The site on UPF0146 protein MTH_1000, from Methanothermobacter thermautotrophicus, posed an awkward chemical problem. Much of it consisted of short loops rich in glycine and alanine, bordered by helices and a few long, basic side chains, so there was little bulky hydrophobic material for a binder to hold. The binder here was a nanobody of 118 residues.

Target sequence: MWNDLAVYIIRCSGPGTRVVEVGAGRFLYVSDYIRKHSKVDLVLTDIKPSHGGIVRDDITSPRMEIYRGAALIYSIRPPAEIHSSLMRVADAVGARLIIKPLTGEDIVTERKMKLVNYGRTYFYEYIAEVRSR

Starting nanobody: ELQLVESGGGLVQAGGSLTVSCAASGFTFSYFAMHWSRQAPGKERELVATIAAGGLTYYADTVKGRFTISRDNAKNTLYLQMNSLKPEDTAMYYCARYDYASNGFDYWGQGTQVTVSG

Here is the predicted structure of the unmutated complex.
């Protein structure tokens, strides 16, 4: 159930914070749910946006202003080729990263992601290390 | 089972400082965004500050630069440090866990009163 992924994202982020979906494509169920049920600042990105509500961006050559200040970055079934780029951007801006993989797919990243079971779904999560202080 | 207990409110002079705390129990605190809200007499409840599970913060414009939200995940405790207090900050302050499952309502504690005298 896609509701569980959306709920987890909302619960981790909190009202007023920025959340970025990378590779939104044509699957808008999760983003629509988040917008309907929360007050997060949700930005959708895709390399080939399907409509004007999606920001054009290539996570392998990202426009960092999109991601700066984000509490959380998530991607649903991203191609394995961008897994490392997702992690590098999340690290650079200090965002929590969530990847919902294709069934049975391994995550290909420089640092290990934690498997999270939540409700009737699973996904991988990475929490960028807090630097200085 | 789920509990949020605010404390640390009181009377303070304008220009002064105060820290309020919220003790949380009955859930995995570190997994949730937490926030402070406030309600003054005759006014709607307003969001004051949010801290995401990963530590990123958001502040309402009316308190930005004066208030600092923080959390101690080892102690299951949420904090709000309030500096340069104004009479307009007088309100009941509520700790909340952000949770859409209550149909858009957050979980609320019972509140702690902050009164700022001029």
């Amino acid at each position: 159930m896609w509701n569980d992924l959306a709920v987890y994202i909302i619960r981790c982020s909190g009202p007023g914070t920025r959340v970025v979906e990378v590779g939104a494509g044509r699957f808008l169920y999760v983003s629509d749910y988040i917008r309907k049920h929360s007050k997060v600042d949700l930005v959708l990105t895709d390399i080939k946006p399907s409509h004007g509500g999606i920001v054009r961006d290539d996570i392998t050559s990202p426009r960092m202003e999109i991601y700066r200040g984000a509490a959380l970055i998530y991607s649903i079934r991203p191609p394995a080729e961008i897994h490392s780029s997702l992690m590098r951007v999340a690290d650079a801006v200090g965002a929590r990263l969530i990847i919902k993989p294709l069934t049975g797919e391994d995550i290909v990243t420089e640092r290990k992601m934690k498997l999270v079971n939540y409700g009737r779904t699973y996904f991988y999560e990475y929490i960028a290390e807090v630097r200085s202080r | 089972e789920l509990q949020l207990v605010e404390s640390g409110g009181g009377l303070v002079q304008a220009g002064g400082s105060l820290t309020v705390s919220c003790a949380a129990s009955g859930f995995t605190f570190s997994y949730f965004a937490m926030h402070w809200s406030r309600q003054a007499p005759g006014k709607e409840r307003e969001l004051v500050a949010t801290i995401a599970a990963g530590g990123l913060t958001y502040y309402a414009d009316t308190v930005k630069g004066r208030f600092t939200i923080s959390r101690d995940n080892a102690k299951n405790t949420l904090y709000l440090q309030m500096n340069s207090l104004k009479p307009e900050d007088t309100a009941m302050y509520y700790c909340a866990r952000y949770d859409y499952a209550s149909n858009g309502f957050d979980y609320w504690g019972q509140g702690t009163q902050v009164t700022v005298s001029g």

Every structure was predicted, and every change in binding was computed from those structures rather than measured. Numbering runs sequentially along each chain, without an antibody scheme, and residues belong to the nanobody unless assigned to the target. Each step began from the best design so far, the parent sequence.

## Step 1: L56S and Y58H

Both substitutions fell in CDR2. The starting nanobody had no reliable placement on the target, so L56 and Y58 had no assignable contacts. Grafting the pair onto it improved its predicted grip.

S56 hydrogen-bonded to the backbone of target A70 and lay against target A71, while H58 bonded to the backbone of target G16 and rested on target G16 and T17. Polar side chains plausibly suited these loops, though neither substitution could be credited alone. Both were carried forward.

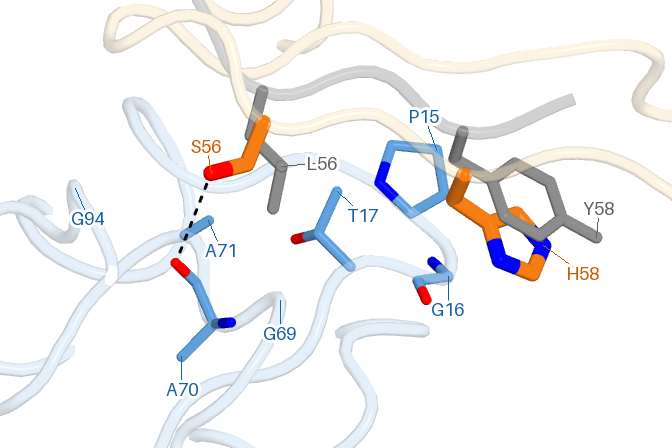
L56S and Y58H near target G16, T17, A70 and A71, with old side chains in gray, new ones in orange and target residues in blue. These views use one predicted model apiece and draw its polar contacts as dashes; the discussion ignores those that don't recur across predictions.

## Step 2: T50W

T50, in CDR2, sat against target G14, P15 and T17 and hydrogen-bonded to the backbone of that proline. Predicted affinity for the T50W variant fell sharply.

The nanobody could no longer be placed with confidence. An indole was probably too large for a position so close to the loop, and the threonine hydroxyl was gone as well. T50 stayed.

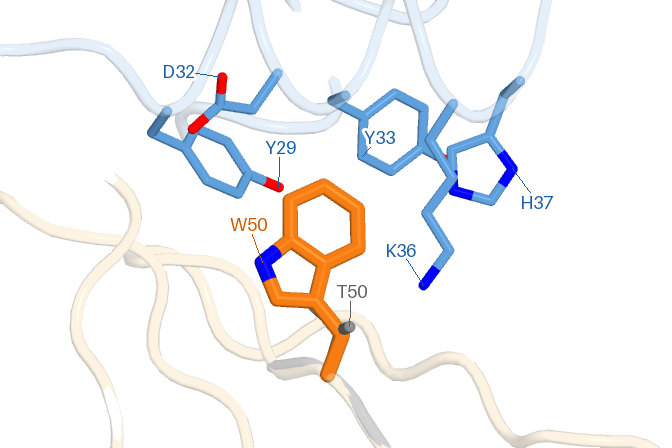
T50W, with the old binder overlaid on the new pose, near target Y29, D32, Y33, K36 and H37.

## Step 3: A33N and H58Y

A33, in CDR1, shared a main-chain hydrogen bond with target R11 and touched target C12 and S13; H58 held target G16 and T17. The computed affinity conferred by A33N and H58Y trailed far behind that of the parent sequence.

No dependable complex emerged, and both were dropped. Asparagine may have crowded the close approach of the two backbones, but this step could not separate its effect from the tyrosine's.

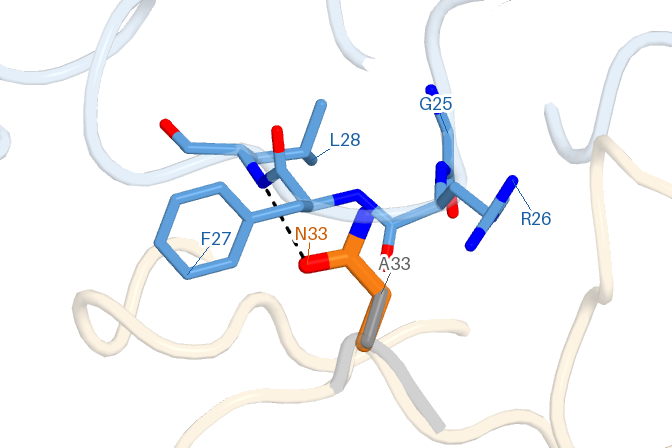
A33N, with the old binder overlaid on the new pose, near target G25, R26, F27 and L28.

## Step 4: A52L and Y100I

A52 in CDR2 touched target S13, and Y100 in CDR3 leaned on target V7, both helical residues. When A52L and Y100I were introduced, the predicted verdict for binding was severe impairment.

The binding orientation became uncertain. Leucine might not have fitted the alanine's space, or isoleucine might have lacked the ring's reach. Neither was kept.

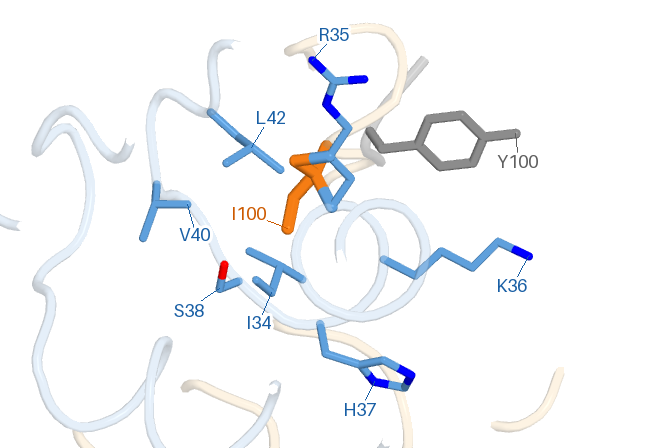
Y100I, with the old binder overlaid on the new pose, near target I34, K36, H37 and S38.

## Step 5: S56G

S56G removed the side chain from the serine that bonded to the backbone of target A70 and touched target A71. Against the parent sequence, modelled binding was much weaker.

There were no trustworthy new contacts to inspect. Glycine presumably left too little to rest on the target alanine and may have made CDR2 more flexible. Serine remained.

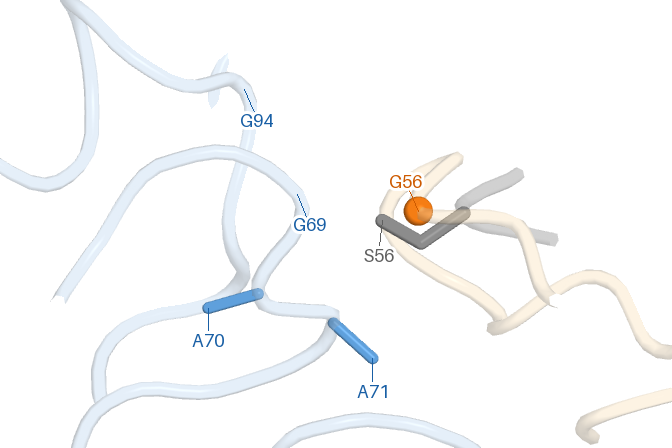
S56G beside target G69, A70, A71 and G94.

## Step 6: A53Y

A53, in CDR2, lay against target C12, their backbones joined by a hydrogen bond. Putting A53Y into the parent sequence greatly loosened its predicted grip.

The variant found no convincing seat and was discarded. A bond between main chains requires close approach, which a tyrosine ring probably obstructed.

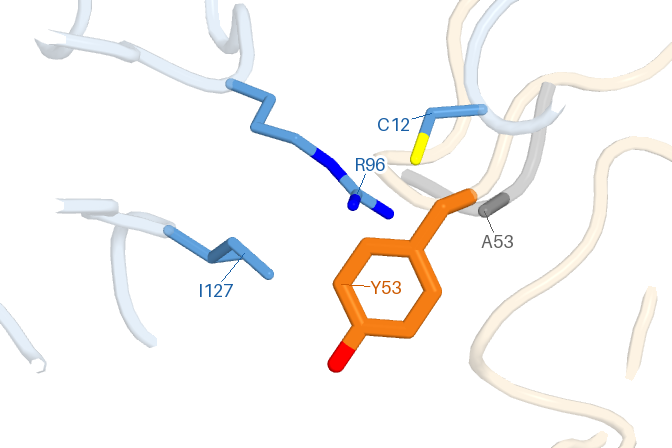
A53Y beside target C12, R96 and I127.

## Step 7: G54L

The next CDR2 residue, G54, only grazed R96 on a target strand. Predicted affinity for the G54L variant dropped steeply.

The complex lost its definition, which so slight an original contact did not explain. A branched hydrocarbon may have been a poor neighbour for the polar groups nearby. The parent sequence stood.

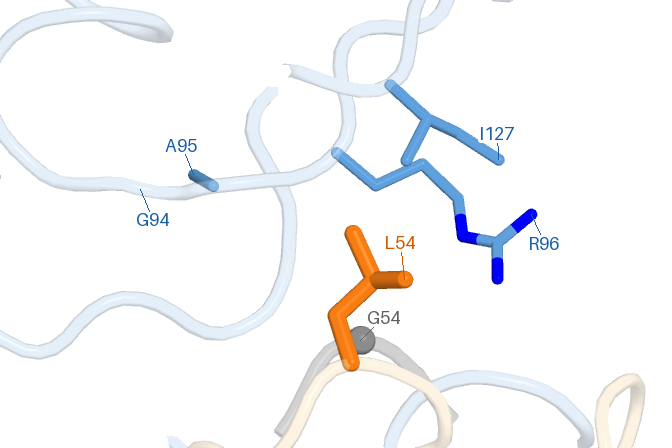
G54L beside target G94, A95, R96 and I127.

## Step 8: T50F and H58Q

T50 and H58 gripped the same target loop, bonding to its backbone at P15 and G16 respectively. The modelled affinity conferred by T50F and H58Q fell far short of the parent sequence's.

Neither new residue could be reliably located on the target, and neither was retained. Phenylalanine, like tryptophan, put a ring in place of a small hydroxyl-bearing side chain, which suggested a shared cause, although glutamine could have contributed.

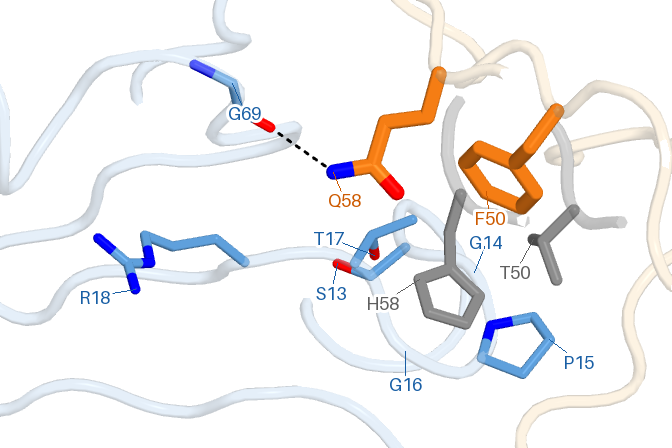
T50F and H58Q beside target G14, P15, G16 and T17.

## Step 9: Y98G

Y98, in CDR3, covered target I10, G14 and P15 and hydrogen-bonded to the backbone of target K39. With Y98G introduced, the computed verdict was a large loss of binding.

No clear docking geometry survived. The tyrosine had bridged a helix and two loops of the target, and removing it probably left a gap between the proteins. Y98 was kept.

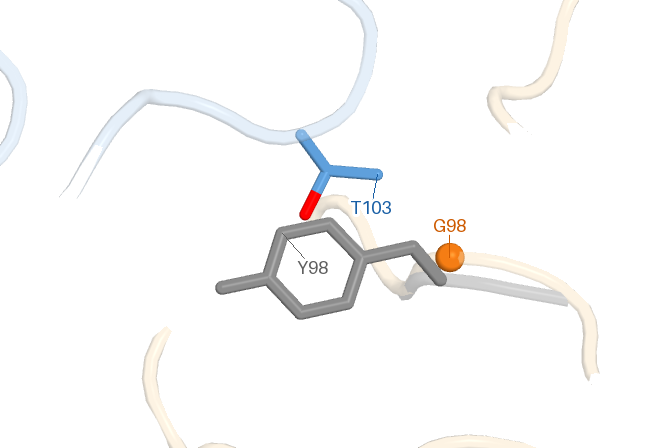
Y98G, with the old binder overlaid on the new pose, near target T103.

## Step 10: F32D and S56M

F32 in CDR1 rested on target R11, while S56 engaged target A70 and A71. Compared with the parent sequence, the variant carrying F32D and S56M was predicted to bind far more weakly.

Its placement was unresolved, and it was set aside. Aspartate might seem a natural partner for arginine, but an exposed charge pair need not repay the loss of aromatic packing. Methionine's share of the damage was unknown.

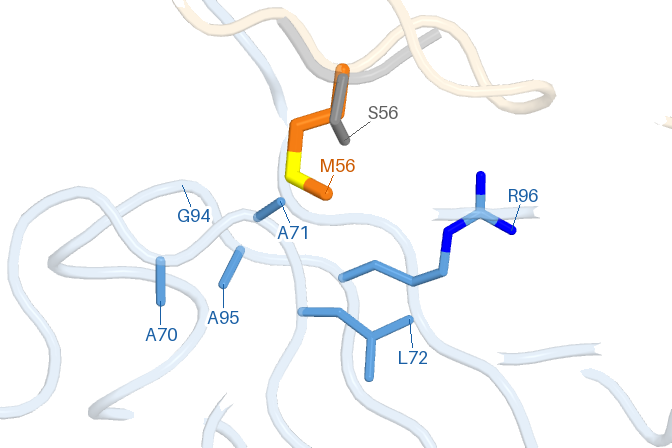
S56M, with the old binder overlaid on the new pose, near target A70, A71, G94 and R96.

## Step 11: Y98G and N103G

Within CDR3, Y98 reached from target I10 and P15 across to target K39, whereas N103 merely brushed target H37. Grafting Y98G and N103G onto the parent sequence badly weakened its predicted hold.

Again the interface was undefined. Losing the tyrosine had been enough to cause this before, and a second glycine brought no rescue. Both were rejected.

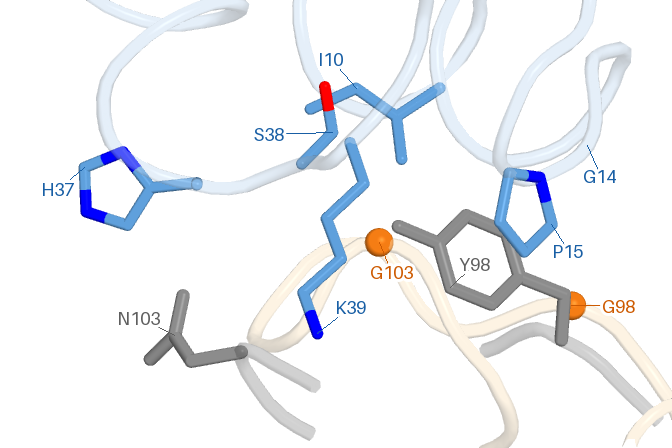
Y98G and N103G beside target I10, P15, H37 and K39.

## Step 12: Y98P

Y98P put proline in place of the tyrosine that covered target I10, G14 and P15. Predicted affinity for this variant went down markedly.

It had no credible bound arrangement and was not kept. Proline's compact ring probably could not span the same surface or reach the backbone of target K39, and it may have distorted CDR3.

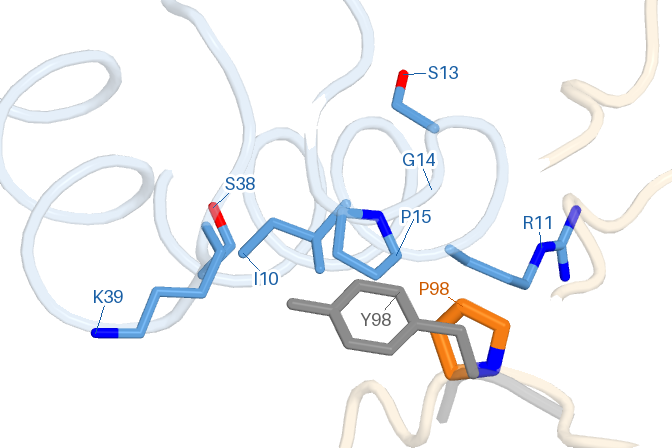
Y98P beside target I10, G14, P15, S38 and K39.

## Step 13: H58L and Y98W

H58 and Y98 each combined packing with a hydrogen bond to the target backbone, at G16 and K39 respectively. The expected affinity conferred by H58L and Y98W lagged far behind that of the parent sequence.

The complex was too uncertain to read, and the pair was dropped. Tryptophan preserved aromatic character but changed the ring's size and donor position, while leucine was neither flat nor polar. Either could have been responsible.

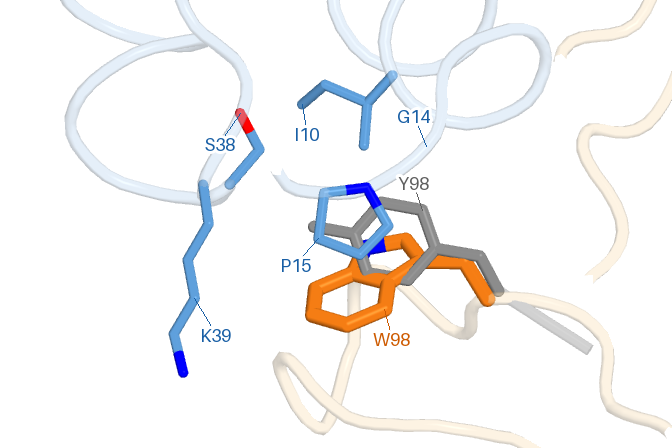
Y98W beside target I10, G14, P15, S38 and K39.

## Step 14: G54N

G54N added a short amide side chain where glycine had made only glancing contact with target R96. Once it was introduced, the predicted verdict for binding was improvement.

N54 hydrogen-bonded to the backbones of target A71 and G94 and also nestled against that alanine. Since the similarly sized leucine had fared so poorly, the gain likely came from the amide's ability to pair with exposed peptide groups. G54N joined the parent sequence.

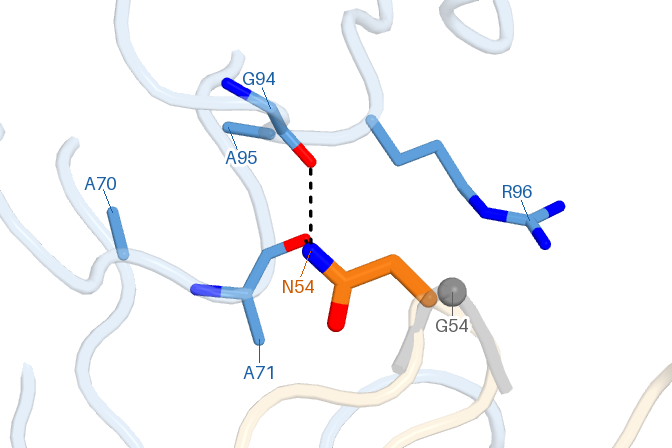
G54N beside target A70, A71, G94 and R96.

## Step 15: S56I

In the new parent sequence, S56 still touched target A71, but its hydrogen bond to target A70 was no longer seen. Set against that parent, S56I was stronger in predicted binding.

I56 lay on the same alanine, while N54 ceased to pack there. The contacts alone did not explain the gain, though isoleucine may have covered the alanine more fully, with no serine bond left to sacrifice. S56I was carried forward.

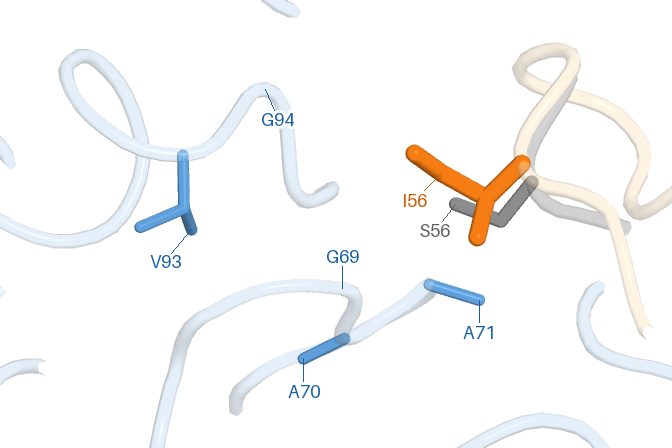
S56I beside target A70, A71, V93 and G94.

## Step 16: Y98P and G104D

Y98 now touched target S38 in addition to its earlier partners, while G104, also in CDR3, had no consistent contact. Adding Y98P and G104D to the parent sequence drastically loosened its modelled grip.

The nanobody had no settled position, and both substitutions were discarded. Proline alone had done the same to an earlier parent, so it was the likelier cause; aspartate's effect could not be isolated.

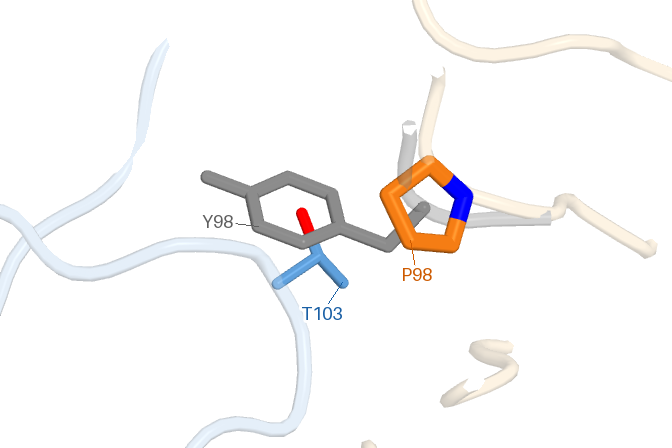
Y98P, with the old binder overlaid on the new pose, near target T103.

## Step 17: H58Y

H58Y restored the starting residue where histidine touched target G16 and T17 and bonded to the glycine's backbone. The predicted affinity it conferred roughly equalled that of the parent sequence, so H58 stayed.

Y58 kept the packing without the hydrogen bond. Elsewhere, the G55 backbone gained a bond to target R131, and A101 replaced Y100 against target V7. The histidine's bond thus appeared dispensable here, or compensated. This pointed toward A33N as the trouble in step 3, although the parent had since changed.

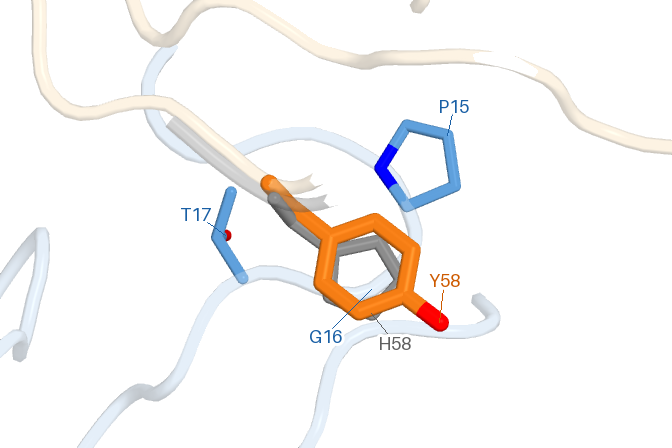
H58Y beside target P15, G16 and T17.

## Step 18: F32Y

F32Y added a hydroxyl to the CDR1 ring lying on target R11. Variant and parent sequence were about equivalent in computed binding, and F32 was retained.

Y32 rested on the same arginine, suggesting that the ring mattered more than the hydroxyl. N54 gained contact with target V130, Y100 touched target R11 and bonded to target Y118, and Y98 lost target G14, with no evident net benefit.

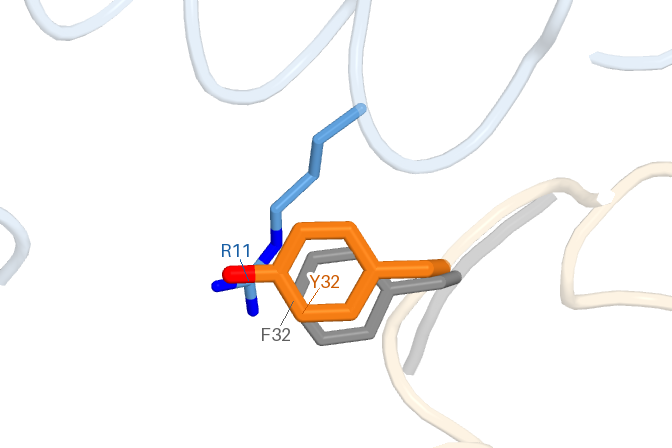
F32Y beside target R11.

## What the target wants from a binder

The best design came from step 15 and differed from the start by G54N, L56I and Y58H, all in CDR2. Its predicted binding was far better than the starting nanobody's, although the interface was modelled with only moderate confidence.

Final sequence: ELQLVESGGGLVQAGGSLTVSCAASGFTFSYFAMHWSRQAPGKERELVATIAANGITHYADTVKGRFTISRDNAKNTLYLQMNSLKPEDTAMYYCARYDYASNGFDYWGQGTQVTVSG

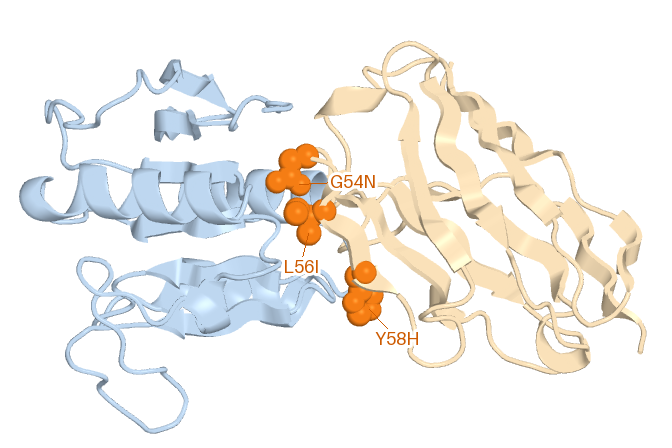
The whole final complex, with the target in pale blue, the binder in pale orange and side chains that differ from the start as orange spheres.

The predictions favored a binder that fitted closely to the target's exposed backbone. Small residues served where the chains came closest: A33 and A53 made main-chain bonds to target R11 and C12, A52 met target S13, and T50 bonded to target P15, a proline also surrounded by H35, framework L47 and Y98. Aromatic residues supplied reach, with Y98 extending to target K39, Y100 engaging target V7 and Y33, and Y31 and F32 lying on target R11.

Where alternatives were tolerated, the predictions favored a small polar amide at 54, isoleucine at 56 against target A71, histidine or tyrosine at 58, and phenylalanine or tyrosine at 32. They argued against large rings at 50 and 53, leucine at 54, glycine at 56, and glycine or proline at 98. Enlarging 33 or 52 and removing the rings at 32 or 100 also looked unfavorable, but that evidence came only from paired substitutions.